Designing a minibinder against a phage gp6-like head-tail connector protein

The target is the phage gp6-like head-tail connector protein from Eubacteriales.

Target sequence: MTAAGRAAEADERLAACKKYMKVDYDEDDELIAGLMQANDAYLSGAGVRREINPAQHDLIVQAMTLQMYDARGADTPQQALETVPPVVRQMLNQLKLRCNYGGADDGGTSG

Starting binder: SDAKIDAAAKVFADYLRDNPDYFREQISLSGVSPERLEAHRDDVARMWVSDYVEPASDPSLSPEEQIDRFADNFAEDLPGIPDYVRDQIVAALQ

This is the structural model for those sequences.
Amino acid sequence: MTAAGRAAEADERLAACKKYMKVDYDEDDELIAGLMQANDAYLSGAGVRREINPAQHDLIVQAMTLQMYDARGADTPQQALETVPPVVRQMLNQLKLRCNYGGADDGGTSG
Amino acid sequence: SDAKIDAAAKVFADYLRDNPDYFREQISLSGVSPERLEAHRDDVARMWVSDYVEPASDPSLSPEEQIDRFADNFAEDLPGIPDYVRDQIVAALQ
Repeated sequence: MTAAGRAAEADERLAACKKYMKVDYDEDDELIAGLMQANDAYLSGAGVRREINPAQHDLIVQAMTLQMYDARGADTPQQALETVPPVVRQMLNQLKLRCNYGGADDGGTSG
Repeated sequence: SDAKIDAAAKVFADYLRDNPDYFREQISLSGVSPERLEAHRDDVARMWVSDYVEPASDPSLSPEEQIDRFADNFAEDLPGIPDYVRDQIVAALQ
């Protein structure tokens, strides 16, 4: 993927995250993008591969980012995971199983 | 430590082995065949224990607070484990 393609995808991911968070102004874009990057890095270090299920990965990142963006919210991805709804943690647990133990015969991403 | 995680993971893996319907329920949304995950049950148990130990290992917390945080988060995400089993997992981490 080219640098222009990565930038366009990052812009689309930011816009989707803002929509999830109900932020309709641009002043916090750099902050939100930075929080998303921290959450991306945390999930990558935890063994999640975004390409396995980009939609589910991005939804988890959005939920975590909202928790960190809140004025009384989480300071770290770990704290964010503790405060997201339990269904988000369940989703993450299931995605990790697929990333670590999914075989080629499980097929492609189903979304 | 790794040894404490291994001991706790063994307790949990034994429970999952003895309670296959529970294990199958907890993996049901993964999209991975139950048979494949059952072949990796010990590794999955270790991954789950490790996943809840890491966030609880906040150096600003006392060891007792770290254990309590582990126990609370583990119980919330893996409901239905009997108290005596969870107590054994916690004891192995101490």

Every structure and outcome here reflects a computational prediction of the interface, and none comes from an experiment.

The first candidate, L29A, leaves predicted affinity essentially unchanged. In a binder loop, alanine keeps both of leucine's contacts with target Gln94, a backbone hydrogen bond and packing, so the longer side chain appears dispensable. The starting design remains the current lead.

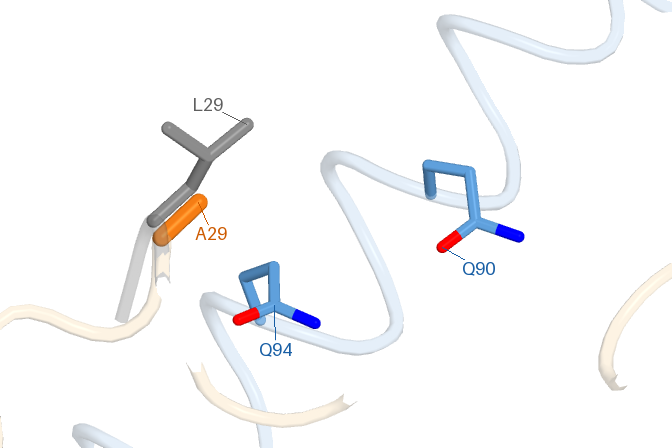
L29A near target Gln90 and Gln94, with the old side chain gray, the new one orange and target residues blue. In every panel, a dashed line is a polar contact in that particular model; the description keeps to bonds found in a majority of the models.

Combining L29A, Y52R and N73L outperforms the current lead in silico. Ala29 still holds target Gln94, and Arg52 in helix 3 inherits tyrosine's hydrogen bond to target Asn93. In helix 4, Leu73 trades a hydrogen bond to target Glu82 for packing against Glu82 and Arg89. Binder Met47 also gains target Lys96, and binder Glu54 gains target Tyr42. The added packing may help, though no single edit can be credited. All three are carried forward.

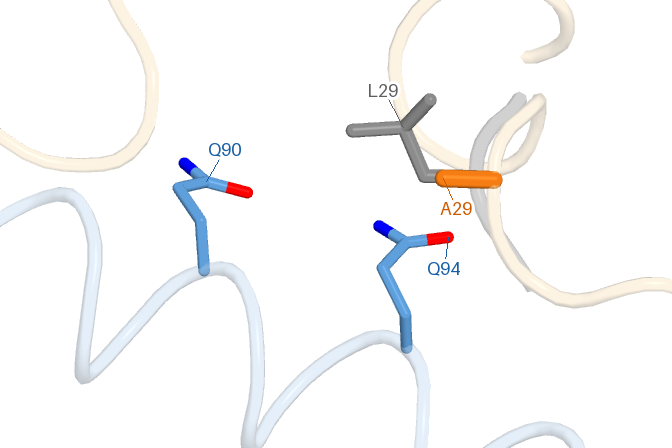
L29A beside target Gln90 and Gln94.

With L37F, R52H and E76D, predicted affinity falls sharply. Phe37 loses leucine's packing against target Leu97 and Tyr101, and His52 only grazes target Asn93, while Asp76 keeps the salt bridge to target Arg89. Lost hydrophobic contact is a plausible cause, but the effects cannot be separated.

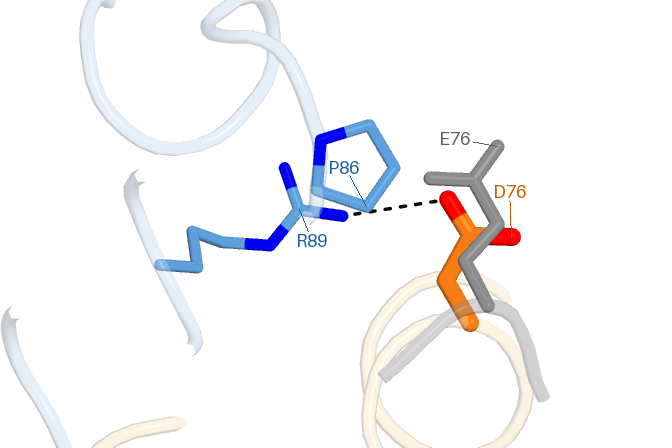
E76D with target Pro86 and Arg89.

The candidate carrying Q26D, D51N and D77N underperforms badly in silico. The original residues provide a backbone hydrogen bond to target Gln94 and salt bridges to target Lys96 and Arg89. Neutralizing two acids could be costly, but the new complex cannot be placed reliably, so its contacts offer no explanation.

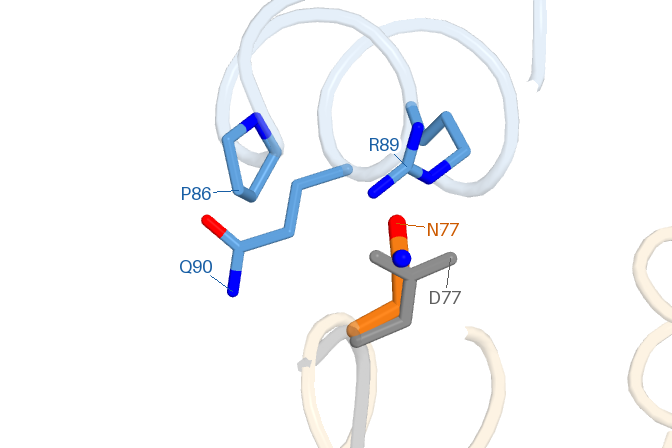
D77N near target Pro86, Arg89 and Gln90.

F12L makes no appreciable difference to predicted binding and is not kept. Neither side chain at this helix 1 position maintains contact with the target, which probably explains the tolerance.

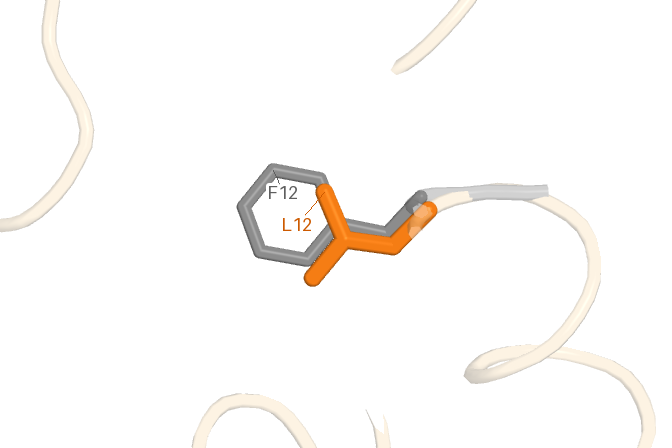
F12L, with no target residue near enough to draw.

Together, H40I, D51Y and P55V are predicted to diminish binding greatly. Along helix 3, Ile40 still meets target Tyr101, and Val55 reaches target Leu81 as well as Glu82. Tyr51, however, exchanges the salt bridge to target Lys96 for packing against Leu92, and binder Leu37 loses target Leu97 and Tyr101. The new packing apparently cannot offset these losses.

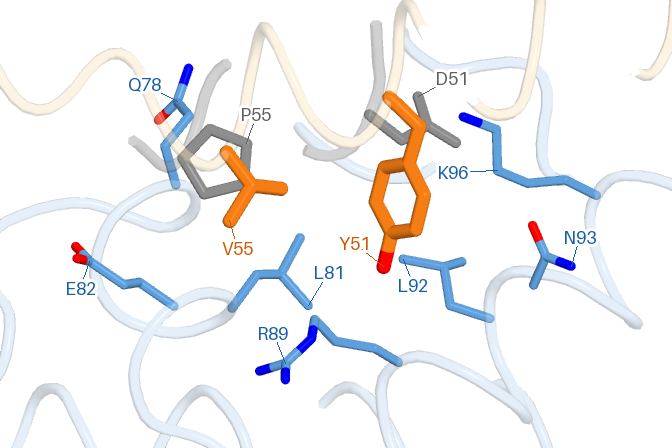
D51Y and P55V with target residues including Leu81, Glu82, Leu92 and Lys96.

Predicted affinity falls steeply with D77T. Asp77 in helix 4 packs against target Arg89, forms a salt bridge with it, and makes a backbone hydrogen bond to target Gln90. Threonine retains only the packing, suggesting that a negative charge facing this arginine matters.

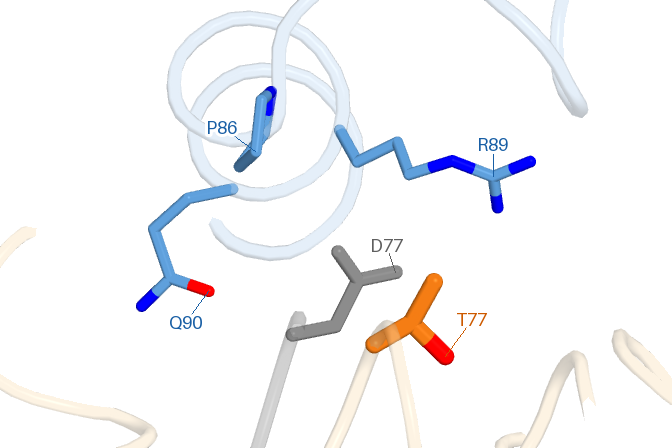
D77T beside target Pro86, Arg89 and Gln90.

V32W underperforms by a wide margin in silico. The loop valine rests against target Arg98, Tyr101 and Gly102. Tryptophan picks up target Leu97 but leaves Tyr101, and binder Ala29 loses its backbone bond to target Gln94. The bulky ring may push the loop out of position.

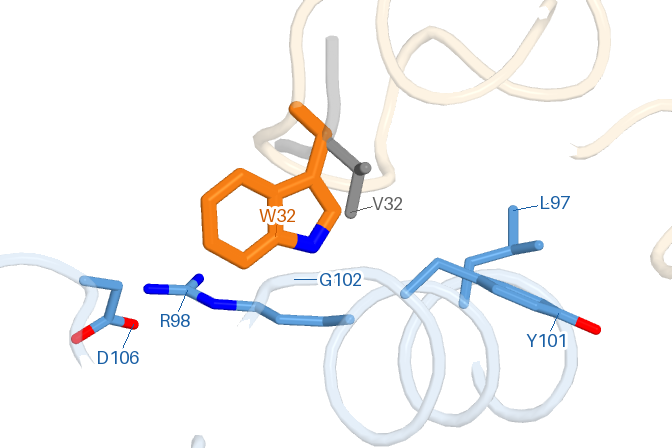
V32W among target Leu97, Arg98, Tyr101 and Gly102.

S30H is predicted to diminish binding. In the same loop, serine makes a backbone hydrogen bond to target Gln94 and lies against Leu97, whereas histidine merely brushes target Gln94 and Arg98. Close approach here seems to need a small residue.

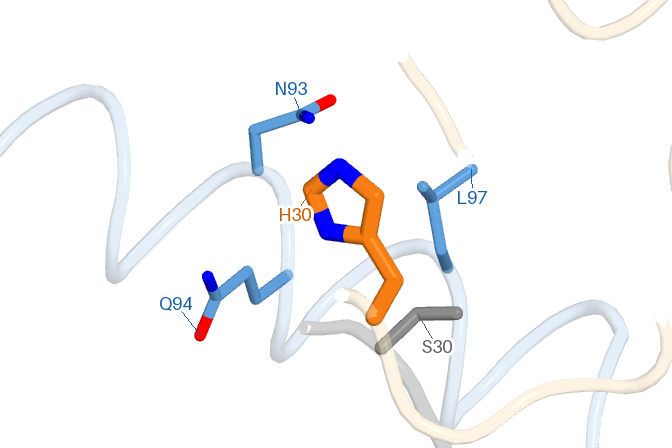
S30H near target Asn93, Gln94 and Leu97.

L37E brings a large fall in predicted affinity. Leu37 in helix 3 packs against target Leu97 and Tyr101, but glutamate finds no lasting contact. A carboxylate is costly to bury and probably suits this hydrophobic patch poorly. Phenylalanine also lost these contacts in an earlier combination, so shape may matter too.

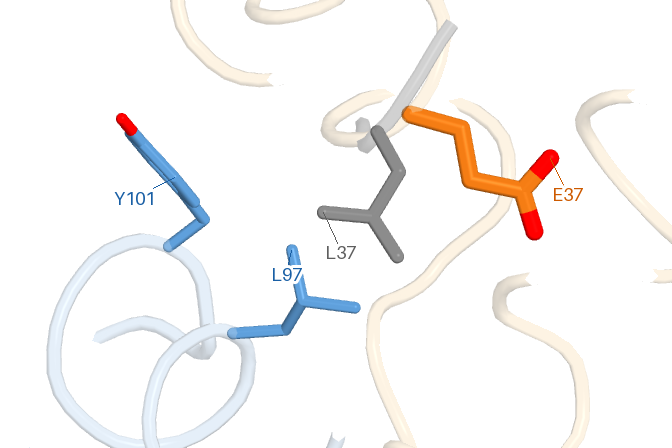
L37E with target Leu97 and Tyr101.

E76S performs on par with the current lead in silico and is not adopted. Serine in helix 4 gives up glutamate's packing against target Pro86 and its salt bridge to Arg89. That bridge may be expendable because binder Asp77 still pairs with the same arginine.

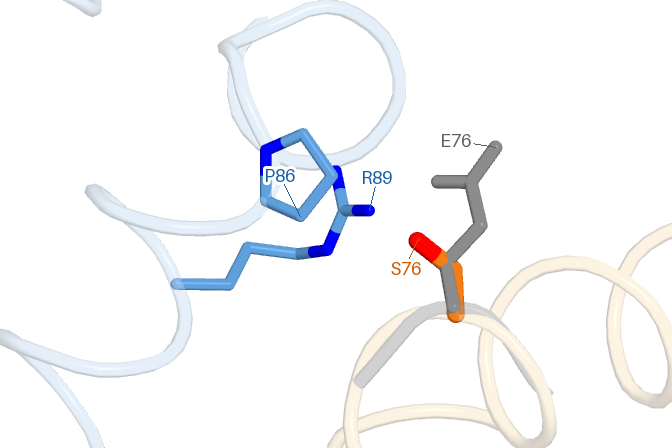
E76S beside target Pro86 and Arg89.

With D51S, predicted affinity falls. The salt bridge from helix 3 to target Lys96 becomes a hydrogen bond, and a neutral hydroxyl is likely a weaker partner for lysine. Binder Ala29 also loses its backbone bond to target Gln94, and binder Trp48 slips off target Leu97.

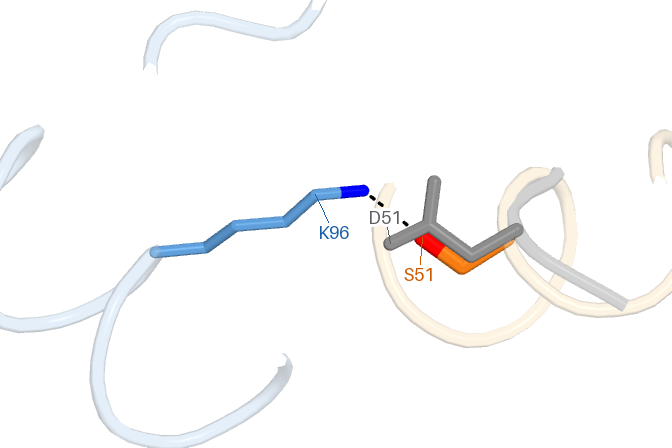
D51S facing target Lys96.

A29Q, M47L and R69H together leave predicted binding about level, and none is kept. Gln29 preserves the contacts with target Gln94, while Leu47 holds target Lys96 but loses Leu97. His69 replaces a salt bridge and packing at target Glu82 with a hydrogen bond. These changes seem tolerable, at least as a set.

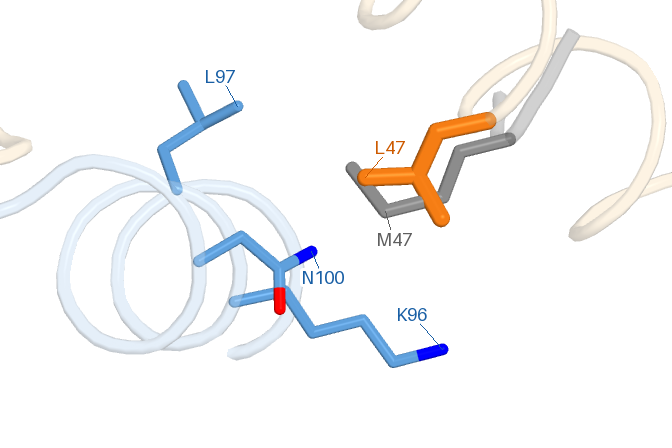
M47L near target Lys96, Leu97 and Asn100.

L78F is predicted to boost binding. In this binder loop, leucine only skims target Gln90, and phenylalanine only skims target Asn93. Binder Trp48 gains packing against that asparagine, but it does so in several unimproved candidates too, so the contacts do not explain the gain. Phe78 joins the current lead.

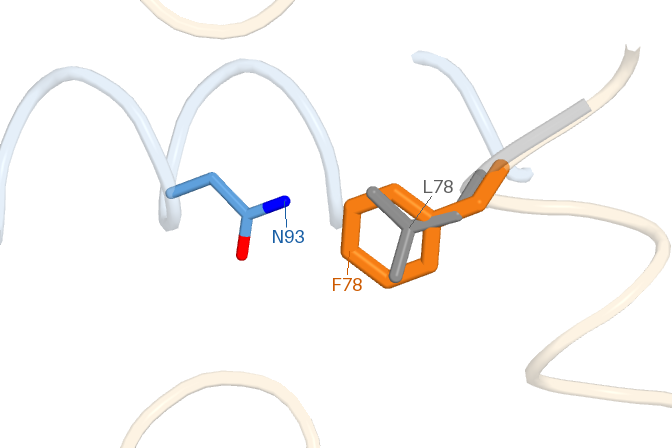
L78F beside target Asn93.

Predicted affinity holds steady with S28F, which is not carried forward. Both side chains at this helix 2 position have only marginal contact with target Gln94, so the ring appears to find little surface to cover.

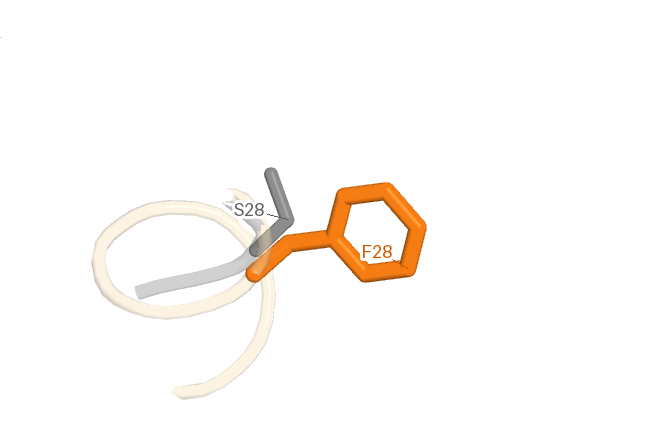
S28F, with no target residue close enough to show.

R36I roughly matches the current lead in silico and is also set aside. Isoleucine in helix 3 forfeits arginine's hydrogen bond to the backbone of target Tyr101 and its salt bridge to target Asp106. These polar contacts may add little, perhaps because water can replace them.

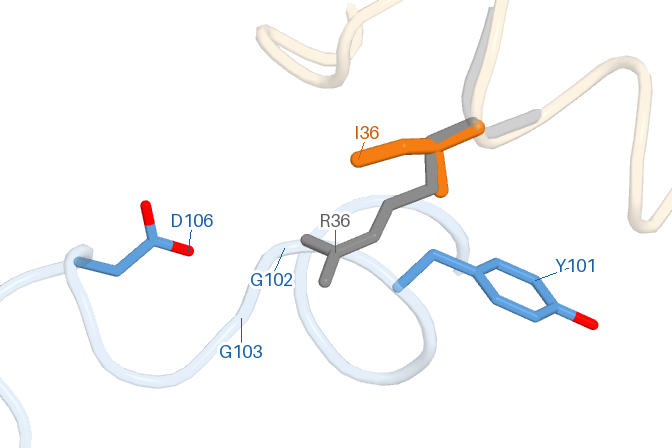
R36I near target Tyr101, Gly102, Gly103 and Asp106.

The candidate with M47V, L73Y and E76D underperforms in silico. Tyr73 retains packing against target Glu82 and Arg89, but the shorter Val47 hardly reaches target Lys96, and Asp76 falls away from target Pro86 and Arg89. Since serine was tolerated at binder position 76, the other edits or the combination are likelier causes.

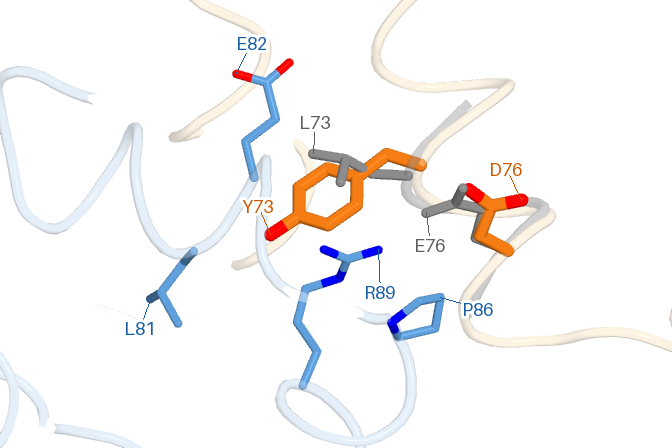
L73Y and E76D with target Leu81, Glu82, Pro86 and Arg89.

W48N is predicted to diminish binding severely. Tryptophan in helix 3 spans target Asn93 and Leu97, whereas asparagine scarcely reaches Asn93. Binder Gln26 and Ser30 lose their backbone bonds to target Gln94, and binder Leu37 loses target Tyr101, suggesting that the large ring supports the surrounding interface.

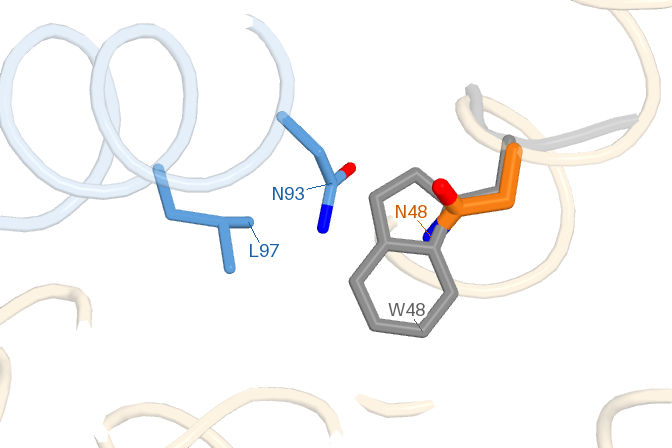
W48N beside target Asn93 and Leu97.

When V32L, P55V and D77E are combined, predicted affinity falls. Leu32 adds target Gly102, and Val55 adds target Leu81. Glu77 keeps the bridge to target Arg89 but swaps the backbone bond to Gln90 for a hydrogen bond to Asn93, while binder Glu54 loses packing against target Tyr42. These contacts give no clear cause, and show that touching additional residues need not help.

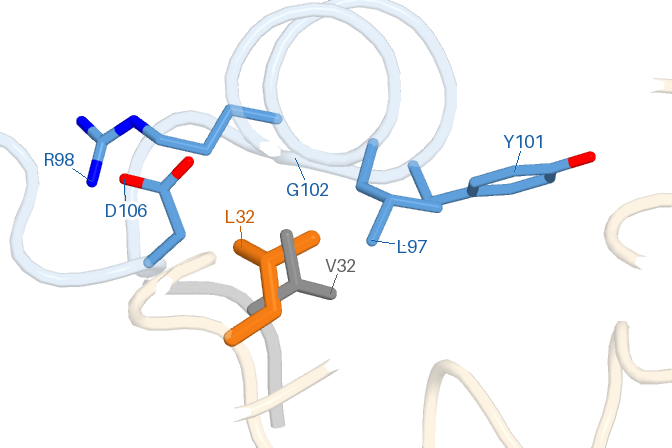
V32L among target Leu97, Arg98, Tyr101 and Gly102.

The best design overall carries L29A, Y52R, N73L and L78F. It outperforms the starting binder in silico, and its interface is predicted with confidence.

Final binder: SDAKIDAAAKVFADYLRDNPDYFREQISASGVSPERLEAHRDDVARMWVSDRVEPASDPSLSPEEQIDRFADLFAEDFPGIPDYVRDQIVAALQ

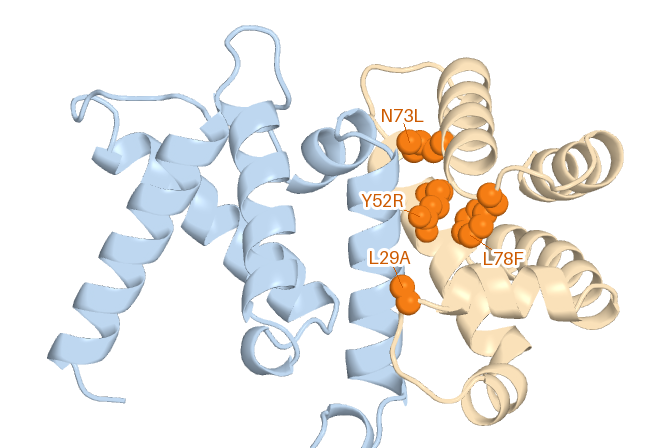
The final complex, with the target pale blue, the binder pale orange and side chains that differ from the start as orange spheres.

The predictions favor a binder that covers target Leu97 and Tyr101 with well-fitted hydrophobic side chains: a compact valine at 32, leucine at 37 and a large tryptophan ring at 48. A small serine at binder position 30 appears to keep the loop within hydrogen-bonding reach of target Gln94. They also favor negative charge at binder positions 51 and 77, where aspartates pair with target Lys96 and Arg89. Binder Phe78 is preferred to leucine, and Arg52 and Leu73 are supported as a group with Ala29.

Binder positions 12, 28, 29, 36 and 76 tolerate the substitutions tried, even where a salt bridge disappears. What the predictions advise against is added bulk at 30 or 32, an acid at 37, a small polar residue at 48, and a neutral replacement for Asp51 or Asp77.